# Nanobody mutations against a bacterial 8-oxo-dGTP diphosphatase

The target is a bacterial 8-oxo-dGTP diphosphatase: MITVVAAIIRQDNTILLTRRKQGQWLAGYWEFPGSKLEDVETLQACLEREIHEELRLTVQAGDVVSTNIHTYDHATIRLVALETTIKEGSPVLTVHDDMAWVPVSRLLNYQLAPADIPVAQMLADR

The starting nanobody, numbered sequentially along its chain: EVQLVESGGGLVQAGGSLRLSCAASGRSISRYIMGWFRQAPGKERTFVARIEGKYGTTYYADSVKGRFTISRDNAKNTVYLQMNSLKPEDTAIYYCAAIESLFHSKGKEYWGQGTQVTVSS

Predicted starting complex, target first:
Amino acid sequence: MITVVAAIIRQDNTILLTRRKQGQWLAGYWEFPGSKLEDVETLQACLEREIHEELRLTVQAGDVVSTNIHTYDHATIRLVALETTIKEGSPVLTVHDDMAWVPVSRLLNYQLAPADIPVAQMLADR
Amino acid sequence: EVQLVESGGGLVQAGGSLRLSCAASGRSISRYIMGWFRQAPGKERTFVARIEGKYGTTYYADSVKGRFTISRDNAKNTVYLQMNSLKPEDTAIYYCAAIESLFHSKGKEYWGQGTQVTVSS
């Protein structure tokens, strides 16, 4: 089982979604930006490092919002979503080809990566 | 650790069909996520299709949905791309690829040498 950390980055009543570049294996899917947890990292450290690498943002990771298990044909993923606050900077796309600030009520209108759908459902419900 | 060799490319008229093959050796393709990518002249390489794992779940880029079909034959250790209703914009070098994991990754990737597909009007 692989643990993946995902960032719930809010601006007012919207949440950041990003889309993978066309040259990547997950091309065309929208996701909450995130990373695989390394063996010795805390969830917060992993998320803060990855968001800086992928989006050039300095962020502070907060509390767990949800934890969901999703089984792909090749792997089982534990996706841990964390509240995330921007401390410095604006998003710069390095591995993604698009981004959107999406109202919580419209998150499910996007073609989300399968593992991200339960997170979006939970957020849309509250 | 796995070696991939593509074949089946060529020149075809718009509206025509081609079937690409990717013969794998060294390891069983069932251990990998197998995929096809393409690179048009002067463009970045883009994802076309993939087939996953134990159950063979498939995914496609929007530009090829309904026209292209990825499949595999585990007994022959071969992956296929059936390309129908070809358009000039499908002209590219097509690469077969294999990876062990989709997530966040510096995972090992294995690539074939590519096969040229040219679609004329």

All structures and outcomes here are computed predictions, not laboratory measurements.

## The binder's three CDR loops

Does changing methionine 34 to valine, in CDR1 of a starting design with no reliable placement on the target, favour binding or disfavour it? Neither, the prediction suggests. The mutant's placement is also uncertain, and the starting sequence remains the working design, on which each mutant is built and against which it is judged.

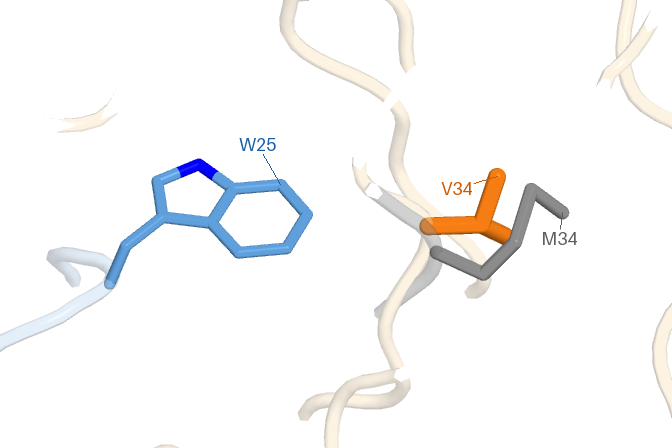
Binder methionine 34 (gray) to valine (orange), with target Trp25 (blue). Only one of the repeated predictions is pictured each time, with dashes for its possible hydrogen bonds; the text follows the consensus of the predictions, so the two can differ.

Does changing alanine 98 to lysine, at a CDR3 position with no assignable contacts, enhance binding? No, it is predicted to reduce binding. No dependable arrangement of the two proteins emerges, so contacts cannot explain the loss. Alanine stays.

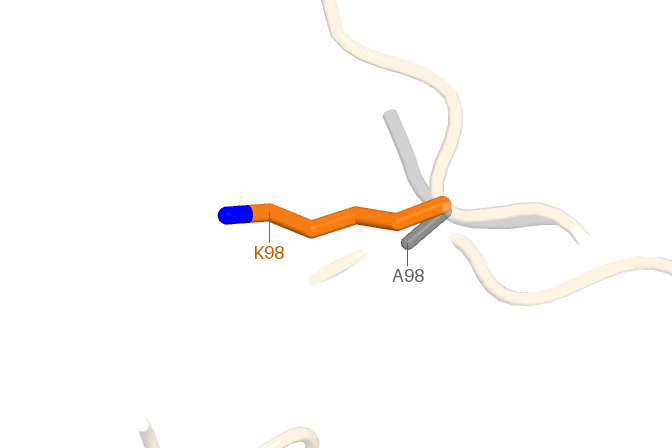
Binder alanine 98 to lysine, with no target residue near enough to draw.

Does the binder lose affinity when arginine 50, a CDR2 residue whose partners are undefined, changes to tyrosine? Yes, predicted affinity is lost. The mutation trades a flexible, positive side chain for a neutral ring, but with the complex still unsettled it is unclear which difference matters.

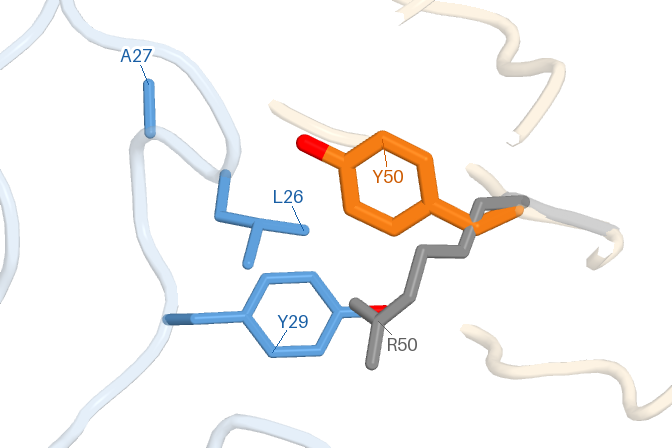
Binder arginine 50 to tyrosine, with target Leu26, Ala27 and Tyr29.

Does changing glycine 53 to histidine, also in CDR2 and without clear contacts, impair binding? No; modelled binding is about the same. Adding a ring leaves the nanobody's position in doubt, and the mutation is not kept.

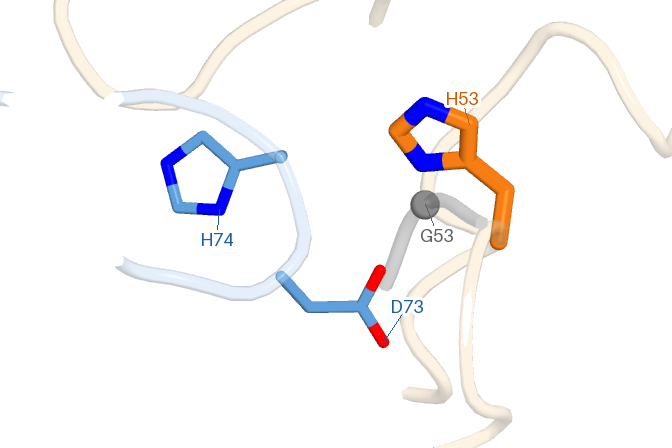
Binder glycine 53 to histidine, with target Asp73 and His74.

How would changing isoleucine 33 to serine, at a CDR1 site with no established partners, alter the interaction? It would be expected to weaken it. Losing hydrophobic bulk may be the cause, though neither version is placed well enough to show this.

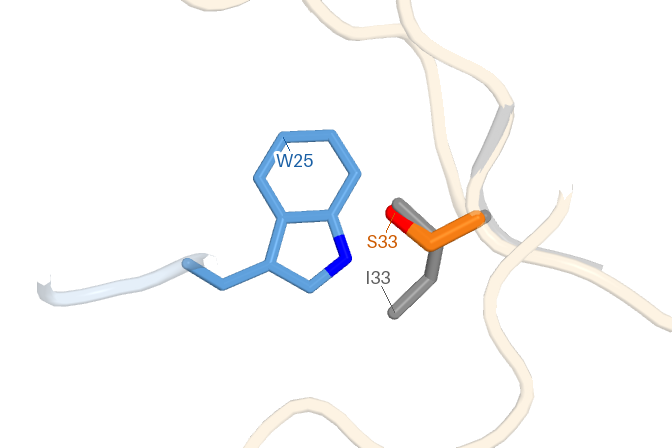
Binder isoleucine 33 to serine, with target Trp25.

Does changing glycine 53 to asparagine, back at that poorly defined CDR2 site, make a weaker or stronger partner? Apparently neither, as computed. Like histidine, the small amide yields no trustworthy binding geometry, so the working design is still the starting one.

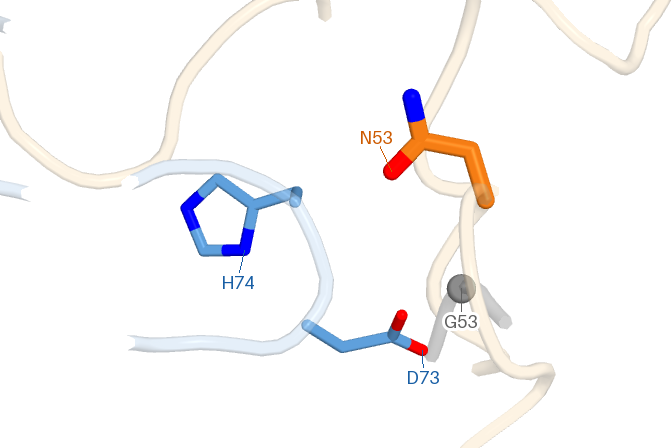
Binder glycine 53 to asparagine, with target Asp73 and His74.

## The base and middle of CDR3

Does changing isoleucine 99 to alanine, early in CDR3 where contacts are unresolved, favour binding or disfavour it? It favours predicted binding, and the mutant becomes the working design. The nanobody now takes a definite position, with its Ala99 against target Trp25. The branched isoleucine may have crowded that large ring, whereas a methyl group leaves room and still offers a nonpolar surface.

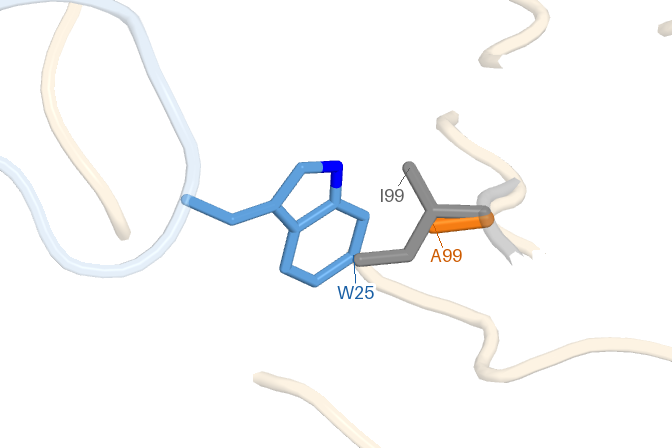
Binder isoleucine 99 to alanine, with target Trp25.

In CDR3, Ser101 grazes target Ile77, while Phe103 lies against target His70, Tyr72, Ile77, Pro114 and Ala115. Does changing serine 101 to tyrosine together with phenylalanine 103 to glycine enhance binding? Yes, it enhances modelled binding, and both mutations are carried forward.

Tyr101 covers a largely hydrophobic patch of target Ile2, Val4, Tyr72 and Ile77, while Gly103 only skims target Arg20, Leu26 and Glu31. The backbone of binder Leu102 switches its hydrogen bond from target Arg20 to Tyr72, and binder His104 now meets target Leu79 and hydrogen-bonds to Asp116. Relocating the ring seems to let the loop sit better, though neither mutation can be credited alone.

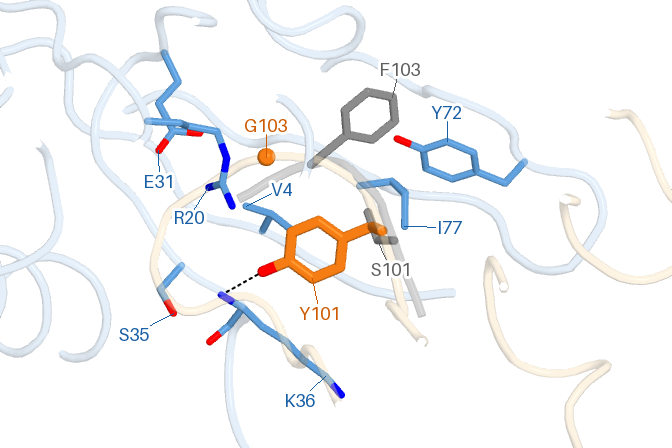
Binder serine 101 to tyrosine and phenylalanine 103 to glycine, with target Val4, Arg20, Glu31, Ser35, Lys36, Tyr72 and Ile77.

## CDR1 and CDR2 beside target Asp73 and His74

Does the binder lose affinity when tyrosine 32, which brushes target His74 from CDR1, changes to phenylalanine? No, predicted affinity is preserved. Phe32 makes the same glancing contact, suggesting that the hydroxyl adds little. The working design keeps tyrosine.

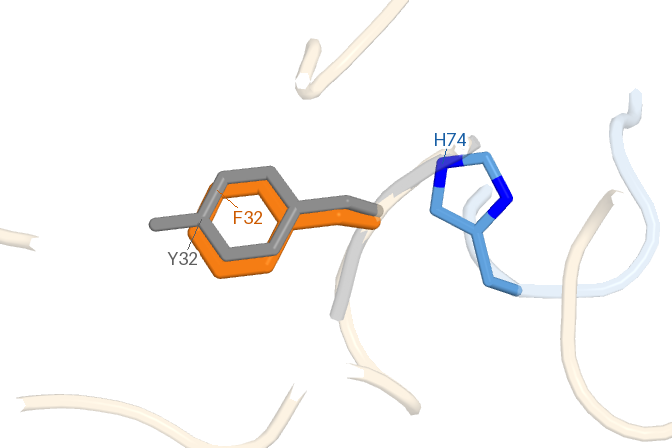
Binder tyrosine 32 to phenylalanine, with target His74.

Does changing tyrosine 55 to glycine, removing a CDR2 ring that rests on target Asp73, impair binding? No, it greatly improves predicted binding and joins the working design.

The Gly55 backbone hydrogen-bonds to target Asp73. Nearby, binder Glu52 gains a hydrogen bond to that aspartate's backbone, and the backbone of binder Gly53 bonds to target Asp73 and His74. Glycine's small size and flexibility probably let the loop close around the aspartate, whose carboxylate is better served by backbone amides than by an aromatic face.

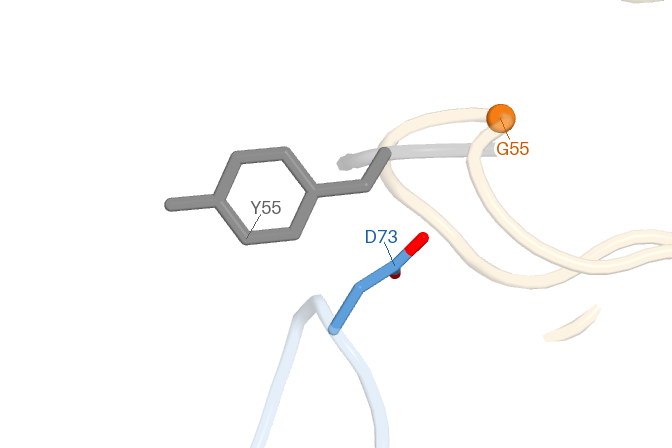
Binder tyrosine 55 to glycine, with target Asp73.

## The loops around target Tyr72 to Ile77

Binder Tyr101 now contacts target Ile2, Val4, Lys36, Tyr72 and Ile77 and hydrogen-bonds to the Lys36 backbone, while Gly103 lightly meets target Arg20, Leu26 and Glu31. How would changing tyrosine 101 to asparagine and glycine 103 to tyrosine alter the interaction? It would weaken it sharply, by prediction.

Asn101 scarcely reaches target Ile77, and Tyr103 occupies roughly the old phenylalanine site, on target His70, Tyr72, Ile77 and Ala115. Binder Leu102 regains its backbone bond to target Arg20, while binder Glu52 loses its hold on target Tyr72 and Asp73. The ring appears more useful at 101 than at 103, and the pair is dropped.

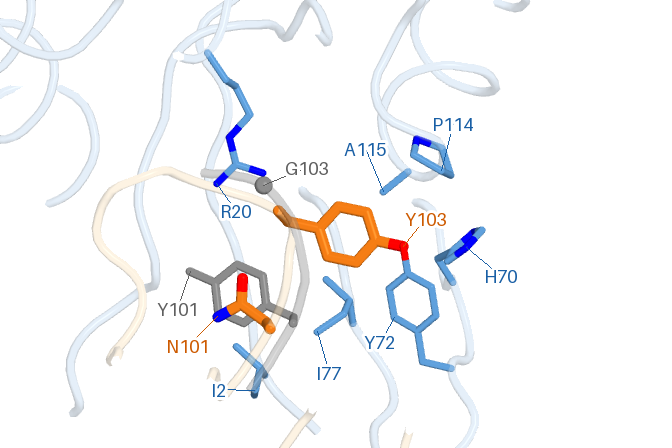
Binder tyrosine 101 to asparagine and glycine 103 to tyrosine, with target Ile2, Arg20, His70, Tyr72, Ile77, Pro114 and Ala115.

In CDR1, Ser30 just reaches target His74, and Ile33 nestles among target Trp25, Tyr72 and His74. Does changing serine 30 to glutamine and isoleucine 33 to leucine make a weaker or stronger partner? Far weaker, it appears from the prediction. The mutant no longer has a reliable placement. Position 33 is the likelier culprit given its closer contacts, but this pair cannot separate the effects.

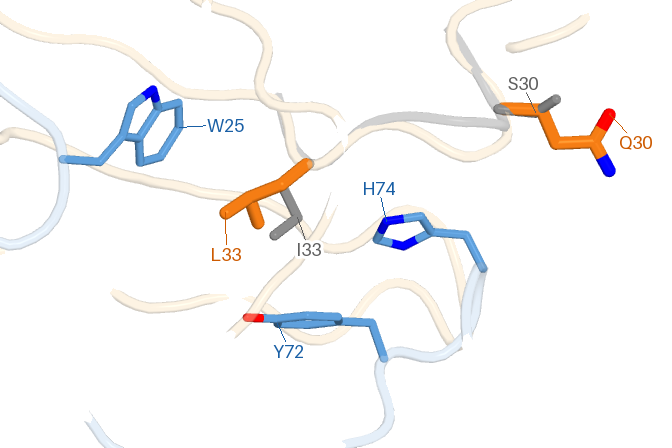
Binder serine 30 to glutamine and isoleucine 33 to leucine, with target Trp25, Tyr72 and His74.

Binder Gly55 bonds through its backbone to target Asp73, and Tyr101 fills the patch around target Val4 and Ile77. Does changing glycine 55 to arginine and tyrosine 101 to serine favour binding or disfavour it? It strongly disfavours computed binding.

Despite its opposite charge, Arg55 makes only marginal contact with target Asp73, to which binder Glu52 and Gly53 lose their hydrogen bonds. Ser101 retains only target Ile77, and binder Lys108 comes near the like charge of target Lys36. Both loops seem to suffer, in unknown proportion.

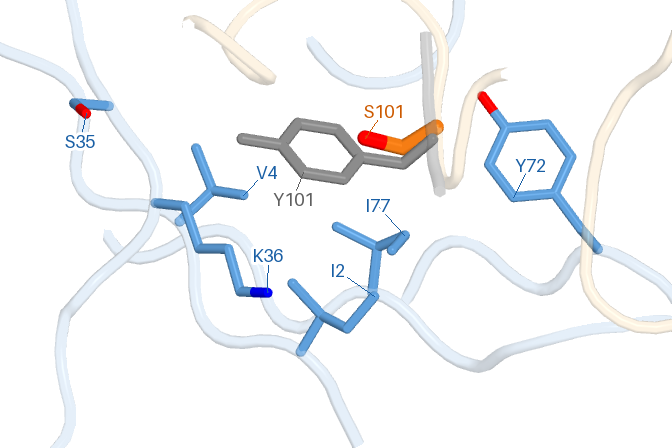
Binder tyrosine 101 to serine, with target Ile2, Val4, Ser35, Lys36, Tyr72 and Ile77.

Does changing tyrosine 32 to aspartate, at CDR1's faint contact with target His74, enhance binding? No, it greatly reduces predicted binding. Asp32 still brushes that histidine, but binder Glu52 and Gly53 lose hydrogen bonds to the target's Asp73 and His74 loop. Since phenylalanine is tolerated in an earlier background, a ring here may brace the binder's loops, or the added charge may disturb them.

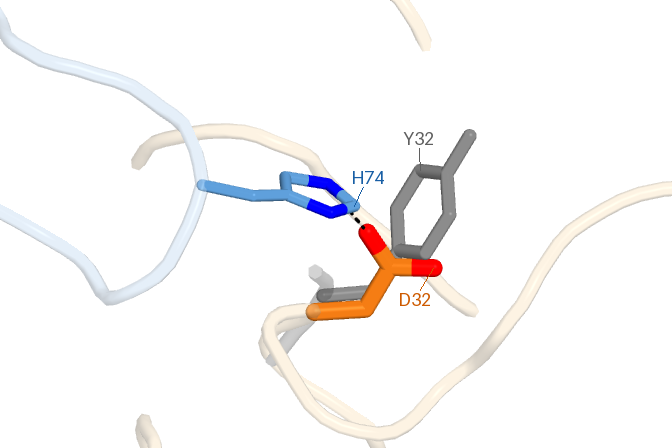
Binder tyrosine 32 to aspartate, with target His74.

## The surfaces around target Trp25 and Lys36

Does the binder lose affinity when isoleucine 33, set against target Trp25, Tyr72 and His74, changes to leucine on its own? Yes, much of its predicted affinity is lost. Leu33 keeps Trp25 and His74 but misses Tyr72, and a new contact between binder Lys106 and target Glu54 does not compensate. The two side chains are isomers, so the position of the branch probably matters. This mutation could also account for the loss when paired with glutamine 30.

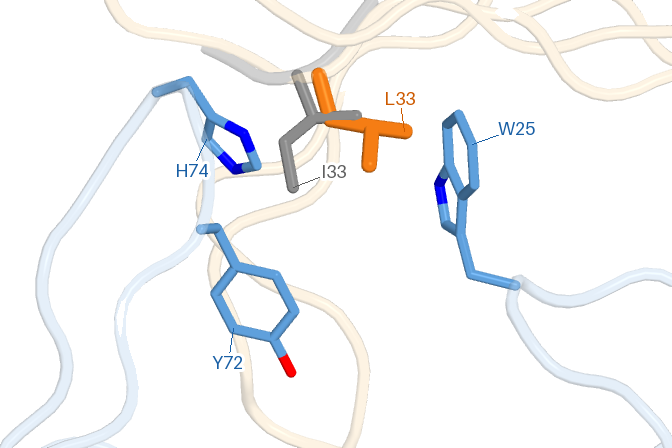
Binder isoleucine 33 to leucine, with target Trp25, Tyr72 and His74.

Glu100 in CDR3 forms a salt bridge with target Lys36, leans on Ile2 and bonds through its backbone to His74. Does changing glutamate 100 to valine impair binding? Yes, modelled binding is severely impaired. Val100 preserves the Ile2 and His74 contacts but cannot pair with the lysine, and binder Tyr101 slips off target Ile2. The missing charge pair is the likeliest cause.

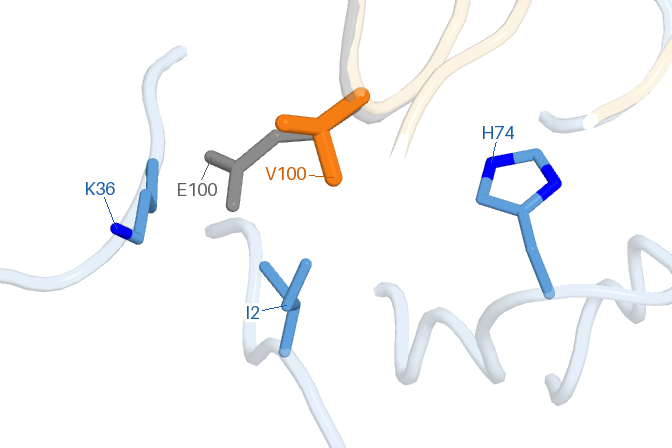
Binder glutamate 100 to valine, with target Ile2, Lys36 and His74.

How would changing alanine 97 to valine, where the start of CDR3 meets target Trp25, alter the interaction? It would be expected to weaken it greatly. The nanobody's position becomes uncertain again, leaving no contacts to interpret. As with isoleucine at 99, a branched side chain may take up space that the tryptophan needs.

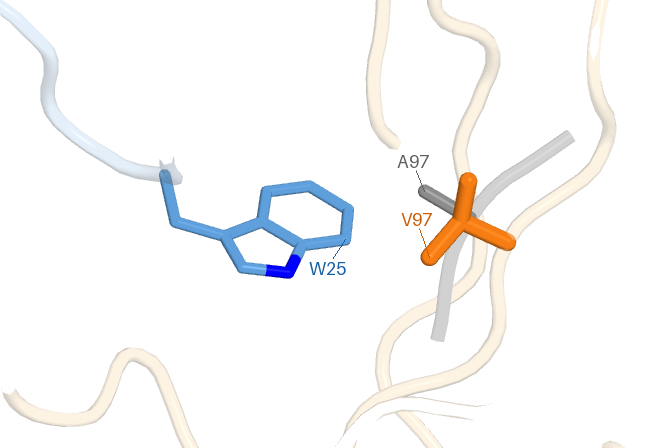
Binder alanine 97 to valine, with target Trp25.

Binder Ile33 touches target Trp25, Tyr72 and His74, while Ser105 in CDR3 hydrogen-bonds to target Arg20. Does changing isoleucine 33 to methionine and serine 105 to aspartate make a weaker or stronger partner? Much weaker, the prediction indicates, and neither mutation is kept.

Met33 holds only target Trp25. Asp105 lies against target Lys36 instead of pairing with Arg20. The loss fits a need for isoleucine's shape at 33, although the aspartate may share the blame.

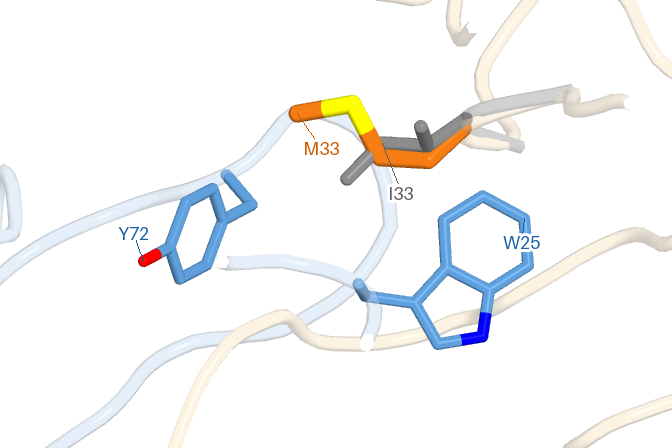
Binder isoleucine 33 to methionine, with target Trp25 and Tyr72.

## The whole interface

The best design combines tyrosine 55 to glycine, isoleucine 99 to alanine, serine 101 to tyrosine and phenylalanine 103 to glycine. Its interface is modelled with confidence, and it is predicted to bind far better than the starting nanobody.

Its sequence is: EVQLVESGGGLVQAGGSLRLSCAASGRSISRYIMGWFRQAPGKERTFVARIEGKGGTTYYADSVKGRFTISRDNAKNTVYLQMNSLKPEDTAIYYCAAAEYLGHSKGKEYWGQGTQVTVSS

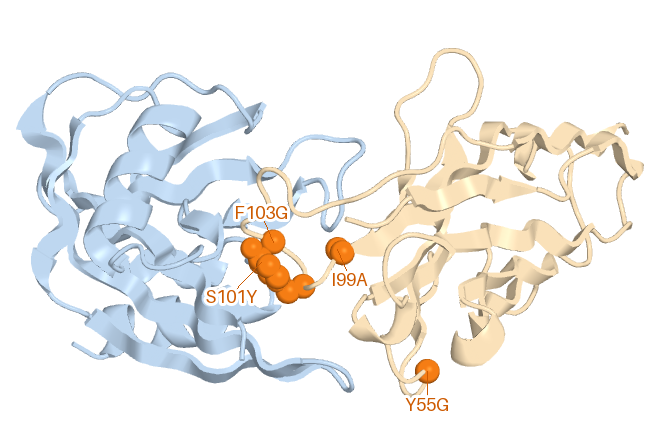
The final complex, with the target pale blue, the binder pale orange and the side chains that differ from the start as orange spheres.

What does this target want from a binder? The predictions favour a close-fitting cradle for target Trp25, formed by binder Ile33, Phe37, Arg50, Ala97, Ala99, Leu102 and Glu109. Small side chains suit 97 and 99, and isoleucine suits 33, where it also reaches target Tyr72 and His74. At target Asp73 they favour backbone hydrogen bonds from binder residues 53 to 56, with glycine at 55.

In CDR3 they favour tyrosine at 101 paired with glycine at 103, covering the target's hydrophobic strand residues while binder His104 reaches target Leu79 and Asp116. A negative charge at 100 complements target Lys36. Binder Lys106, Lys108 and Glu109 form modelled salt bridges with target Glu53, Glu38 and Arg20 respectively, though no mutant tests these directly.

The predictions argue against branched bulk at 97 or 99, tyrosine at 55, aspartate in place of the ring at 32, valine at 100, moving the CDR3 ring back to 103, and even a swap as conservative as leucine at 33.